# Exploring a minibinder against ArsR

The target, regulatory protein ArsR from Burkholderiales (possibly one domain of it): MEDEEVVRLLAALAQPHRLRAFRALVVAGPEGLTPGVLAEQLGLPAATLSFHLKEMLHAGLIGCTRDGRHLIYRADFVRMNTLLAFLTANCCAGQPCGLTPAGDLSCDCSVGTCADPTP

The starting 67-residue minibinder: SLAELLYFYADMIDDEEARRAVKSAIAEYVKTGDKKAFKRAMRALMKKYPDYEDDIKWIIEVVEDAN

Modelled complex:
Amino acid sequence: MEDEEVVRLLAALAQPHRLRAFRALVVAGPEGLTPGVLAEQLGLPAATLSFHLKEMLHAGLIGCTRDGRHLIYRADFVRMNTLLAFLTANCCAGQPCGLTPAGDLSCDCSVGTCADPTP
Amino acid sequence: SLAELLYFYADMIDDEEARRAVKSAIAEYVKTGDKKAFKRAMRALMKKYPDYEDDIKWIIEVVEDAN
């Protein structure tokens, strides 16, 4: 993963509405959410959320697929795990230091819950 | 802008005929500012293209919230 892509992903997360939206999609897991449900959960006007979803899609933080007549937004776990792997690679000169390996947080994100013993 | 946002969501419609029809309604709304005419046109498109009902509903809500 190139430094430029890393900066782009981090910049896209560095906004309160986008962070909350991303977290909601992480909790929803592979089931994802429709934009209407997401707006309701976040308490955001449709126009505001729509702008942020566009930014997040362009940055590659999230994906969107069609399921019948529903448009479903999902967190891009593969890309997020790659980012976390980049950020935590070779930490503490290869010694354990309280970070877990990136993307291996001992949780099943498909059910939207994570039993992570180390925050 | 609002117009760019509406076209962005219209581009997610993967049926060429439906996408073109939605974009045409957006273009008319951008030109006239007539929310009532826009919503009427979009509701007709929801009936004509039921596979894109949620796409079209979302675009309507974006216009409703943009004041």

The target site combines a helical surface, including A46, A47, S50, F51 and K54, with a strand-and-loop region around R66, R69, H70 and L71. The binder meets it mainly through helices 1 and 4.

All structures and outcomes here are computed, not measured. Each step makes replacements in the incumbent, the best design so far. Residues belong to the binder unless marked as the target's.

## D to E at position 54

D54, in helix 4, rests against target R69 and hydrogen-bonds to target H70. What does a longer acid do?

Prediction: Computed binding goes up, and E54 is kept. It retains the hydrogen bond and now packs against target H70 instead, probably thanks to its extra reach.

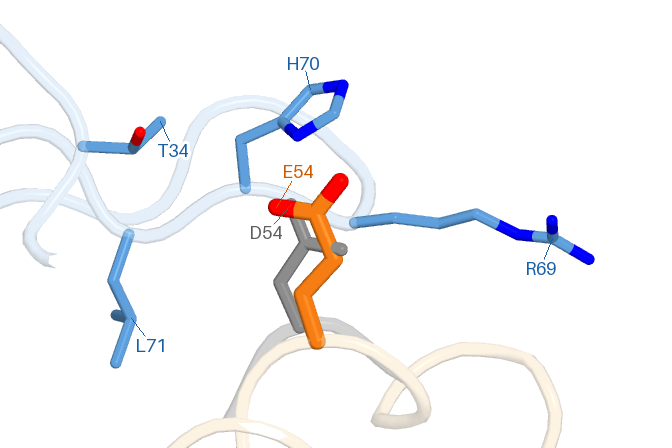
D (gray) to E (orange) at position 54, with target R69 and H70 (blue). Only one of the repeated predictions is pictured each time, with dashes for its possible hydrogen bonds; the text follows the consensus of the predictions, so the two can differ.

## D to W at position 51, E to M at position 54

Loop residue D51 grazes target R66 and R69, while E54 bonds to target H70. How do hydrophobic replacements fare?

Prediction: Computed binding goes down sharply, and the incumbent stays. No reliable pose emerges, but removing two acids near arginines may be costly.

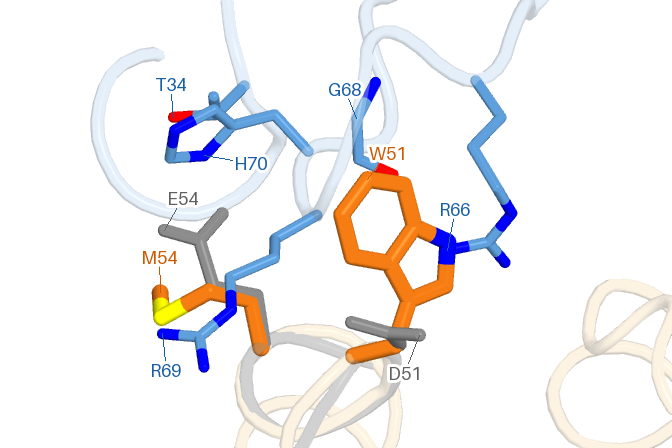
D to W at position 51 and E to M at position 54, overlaid on the earlier pose near target R69 and H70.

## M to V at position 12, V to G at position 62

M12, in helix 1, touches target L71 and bonds through its backbone to target R66. V62, in helix 4, covers target A46 and A47. What if both shrink?

Prediction: The pair is predicted to be strongly deleterious and is dropped. The pose is uncertain, though lost nonpolar packing or glycine's helix-loosening effect could be responsible.

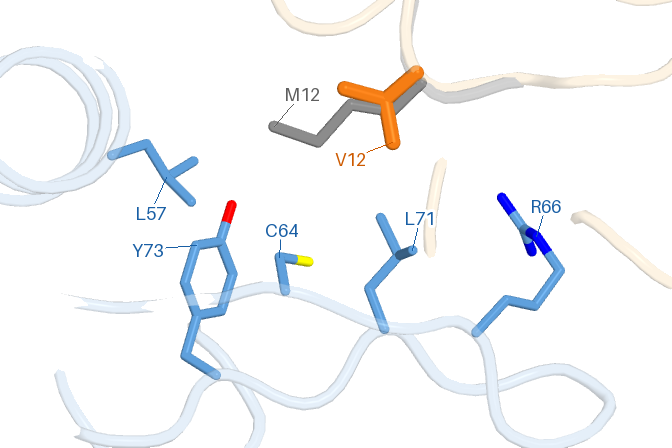
M to V at position 12, overlaid on the earlier pose near target R66 and L71.

## D to Y at position 55

D55, in helix 4, forms a salt bridge with target R66 and touches target L71. What does an aromatic ring do here?

Prediction: Predicted affinity decreases greatly, so D55 stays. The model finds no convincing placement, plausibly because tyrosine removes the charge and adds bulk.

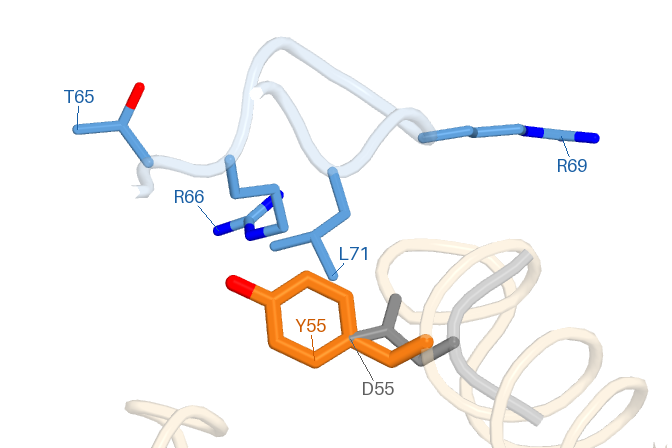
D to Y at position 55, beside target R66 and L71.

## L to M at position 5, P to R at position 50

L5, in helix 1, lies against target S50, F51 and K54, and loop residue P50 brushes target R69. How does changing both play out?

Prediction: Computed binding goes down, and neither is kept. M5 trades target K54 for target A47, while R50 brings positive charge near target R69. Either shifted packing or repulsion could explain the loss.

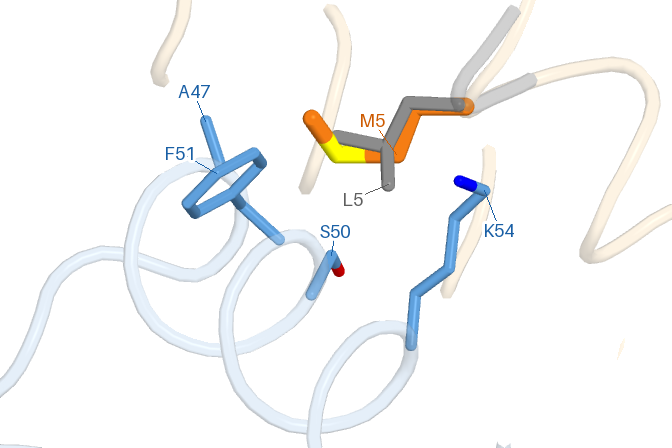
L to M at position 5, with target A47, S50, F51 and K54.

## F to L at position 8, D to L at position 51

F8, in helix 1, contacts target K54, L57 and H58, while D51 skims target R66 and R69. What happens with leucine at both?

Prediction: This step is predicted to impair binding severely and is discarded. Without a dependable pose, the lost ring and the lost charge both remain suspects.

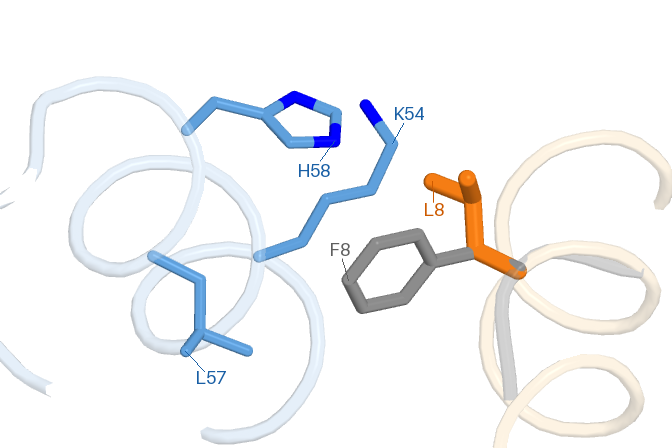
F to L at position 8, overlaid on the earlier pose near target K54, L57 and H58.

## L to G at position 5, D to P at position 65

L5 meets target S50, F51 and K54. D65, late in helix 4, touches target P45 and A46, bonding to the latter's backbone. What do glycine and proline bring?

Prediction: Predicted affinity decreases steeply, and the incumbent stands. G5 scarcely reaches target S50, P65 makes no lasting contact, and D55 leaves target L71. Both replacements may also destabilize their helices.

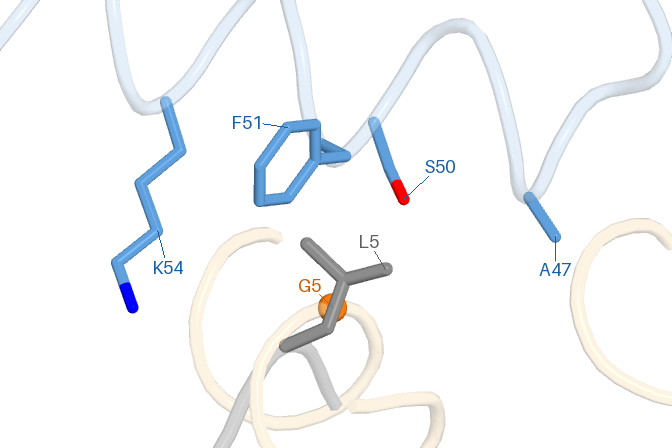
L to G at position 5, facing target S50, F51 and K54.

## D to Y at position 51, V to W at position 62

D51 lightly touches target R66 and R69, and V62 sits on target A46 and A47. How do two aromatics compare?

Prediction: Computed binding goes far down, and both are dropped. No trustworthy pose results, but tryptophan may be too large for the space over the alanines.

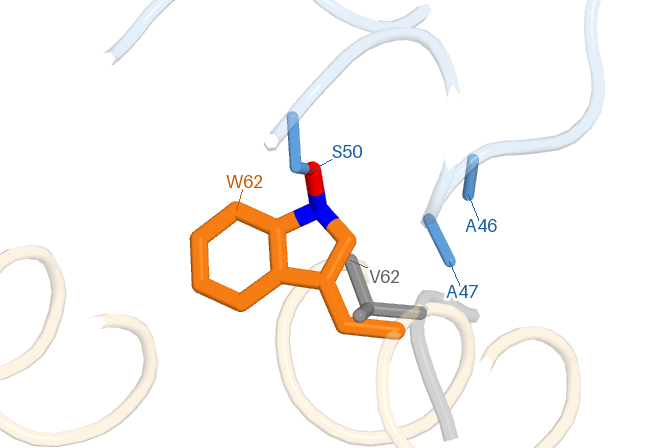
V to W at position 62, beside target A46 and A47.

## L to K at position 5, D to L at position 55

L5 contacts target S50, F51 and K54, while D55 pairs with target R66. What if one gains a charge and the other loses one?

Prediction: The pair is predicted to be highly deleterious and is rejected. The pose is unresolved, but leucine cannot form the salt bridge, and lysine might repel target K54.

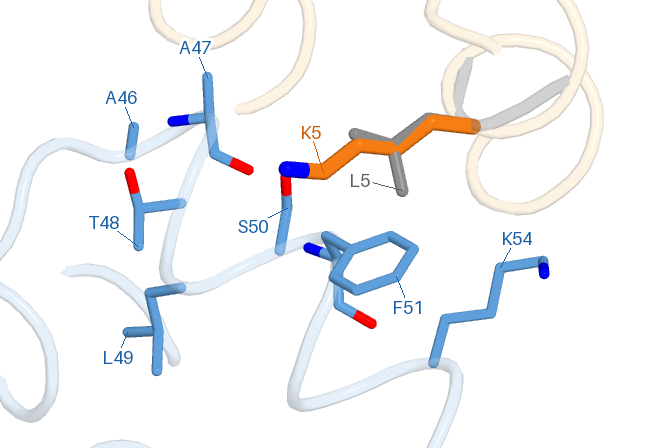
L to K at position 5, overlaid on the earlier pose near target F51 and K54.

## D to S at position 65

D65 lies against target P45 and A46 and bonds to the latter's backbone. What does a small hydroxyl group do?

Prediction: Predicted affinity increases, and S65 joins the incumbent. It hydrogen-bonds to the backbones of both target A46 and A47, suggesting a better fit at the start of that target helix.

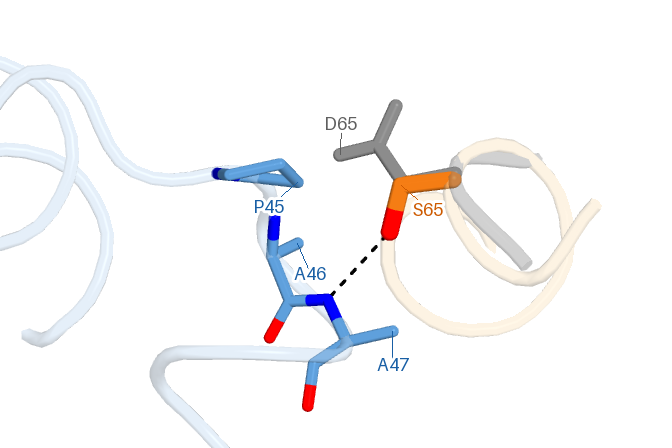
D to S at position 65, with target P45, A46 and A47.

## E to D at position 4, M to H at position 12

E4, in helix 1, has no stable target contact, while M12 touches target C64 and L71 and bonds through its backbone to target R66. What follows from replacing them?

Prediction: The pair is predicted to be beneficial and is carried forward. H12 keeps the same contacts, and D4 grazes target K54. L5 gains target A47, while W58 loses target L49 and its bond to target S50. These shifts do not clearly explain the gain.

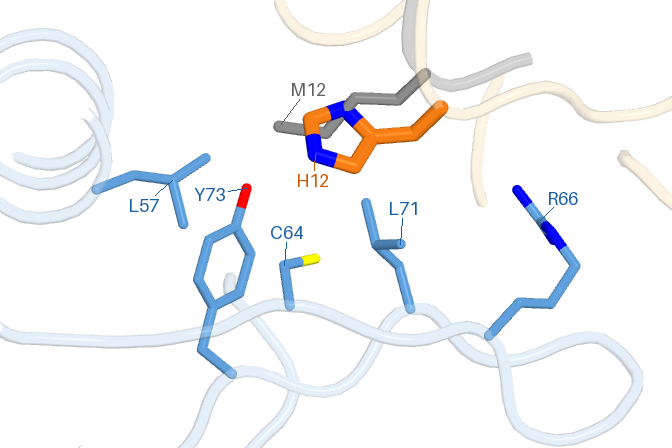
M to H at position 12, among target C64, R66 and L71.

## Y to H at position 9, K to R at position 47

Y9, in helix 1, touches and hydrogen-bonds to target S50, whereas K47, in helix 3, has no steady partner on the target. How does this combination fare?

Prediction: Computed binding goes up, and both are kept. H9 preserves tyrosine's contacts, and R47 stays unengaged. W58 regains target L49 and its bond to target S50, while L5 and S65 each lose some packing. The smaller ring may let W58 settle, though neither replacement is tested alone.

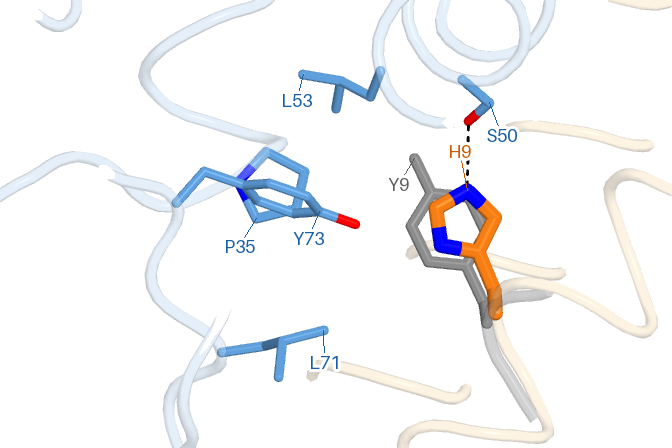
Y to H at position 9, near target S50.

## F to N at position 8

F8 now leans on target K54 and L57. What does a small amide do instead?

Prediction: The replacement is predicted to impair binding, so F8 remains. N8 hardly reaches target K54, although L5 picks up that contact. This patch seems to favor a broad nonpolar surface.

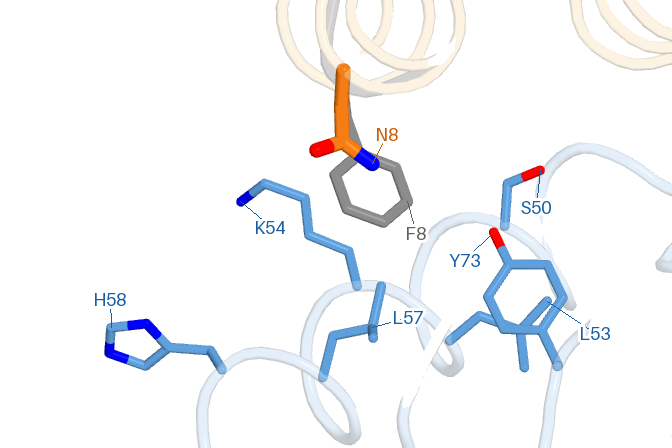
F to N at position 8, facing target K54 and L57.

## D to S at position 55

D55 holds its salt bridge to target R66. How does a neutral polar residue compare?

Prediction: Predicted affinity decreases, and D55 is retained. S55 hydrogen-bonds to target R66, but that arginine also loses its salt bridge with loop residue D14. A neutral bond apparently cannot replace charge pairing.

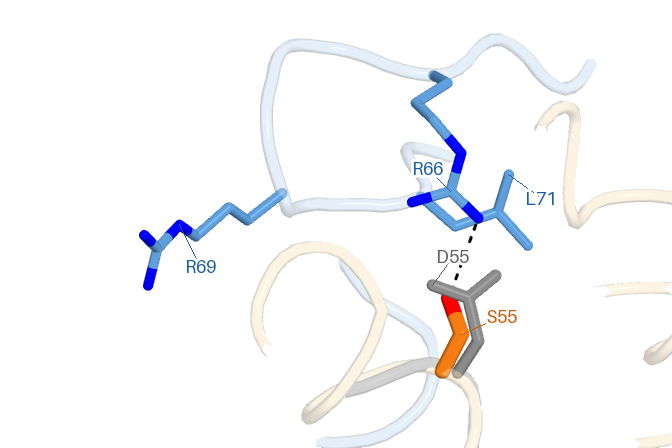
D to S at position 55, beside target R66.

## H to L at position 9, E to D at position 61

H9 touches and bonds to target S50, and E61, in helix 4, brushes target A46. What do leucine and a shorter acid change?

Prediction: This step is predicted to improve binding and becomes the incumbent. L9 rests on target S50, D61 remains marginal, and L5 gains target K54. The hydrogen bond at position 9 appears dispensable, though credit cannot be divided between the replacements.

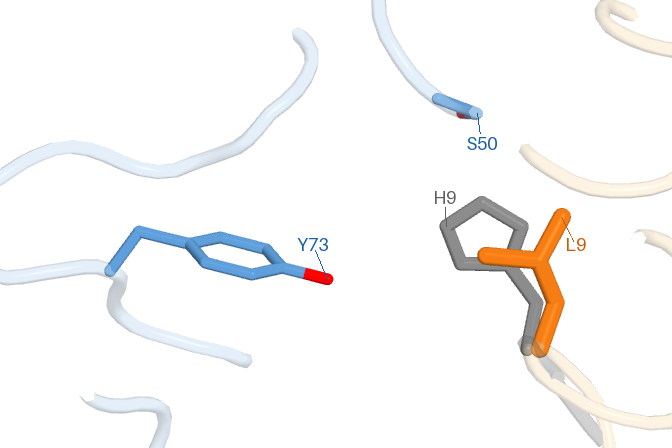
H to L at position 9, with target S50 and Y73.

## F to W at position 8, H to V at position 12

F8 covers target K54 and L57, while H12 contacts target C64, R66 and L71. What if one grows and the other shrinks?

Prediction: The pair is predicted to be neutral, and the incumbent stays. W8 adds target L53, while V12 loses target C64 but keeps the backbone bond. The effects may cancel, or both may be small.

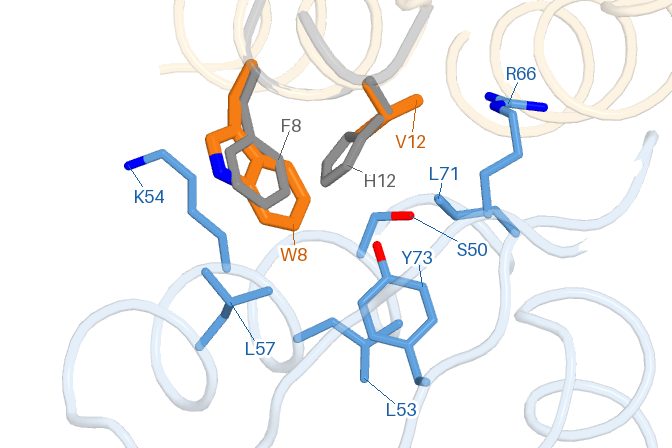
F to W at position 8 and H to V at position 12, with target L53, L57 and L71.

## L to E at position 9

L9 rests on target S50. What happens with an acid here?

Prediction: Computed binding is essentially unchanged, so L9 stays. E9 hydrogen-bonds to target S50, but W58 loses its own bond there and L5 leaves target K54, perhaps an even trade.

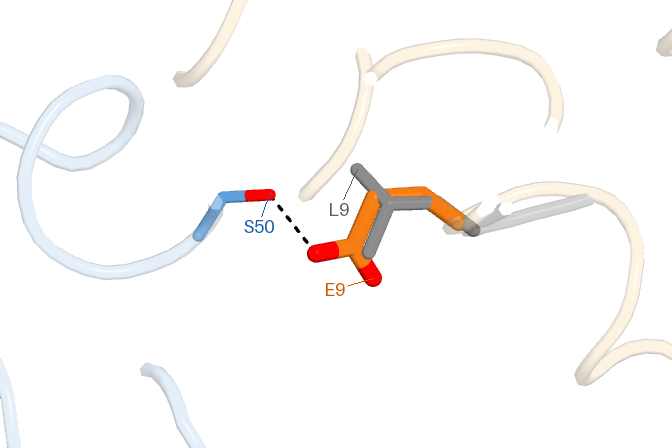
L to E at position 9, beside target S50.

## What this target wants

The best design, from step 15, has far stronger predicted binding than the start: SLADLLYFLADHIDDEEARRAVKSAIAEYVKTGDKKAFKRAMRALMRKYPDYEEDIKWIIDVVESAN

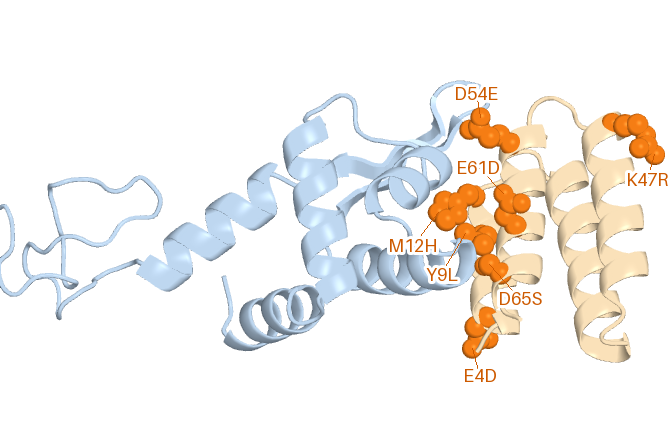
The final complex, with the target pale blue, the binder pale orange and side chains that differ from the start as orange spheres.

On the target's helical surface, the predictions favor nonpolar packing: leucine at position 5, an aromatic at 8 and compact valine at 62. W58, never replaced, spans target P35, G36, A39, A46 and L49 and bonds to target S50. Serine at 65 suits the backbone of target A46 and A47, while position 9 accepts varied chemistry.

Near the target's strands, the predictions favor acids: D14 and D55 for target R66, and E54 for target H70. H12 adds packing and a backbone hydrogen bond.

They argue against removing the charge at 55 or the ring at 8. Paired replacements also suggest, less certainly, avoiding glycine or proline at helical contacts, bulk at 62, hydrophobic residues at 51, and positive charge near target K54 or R69.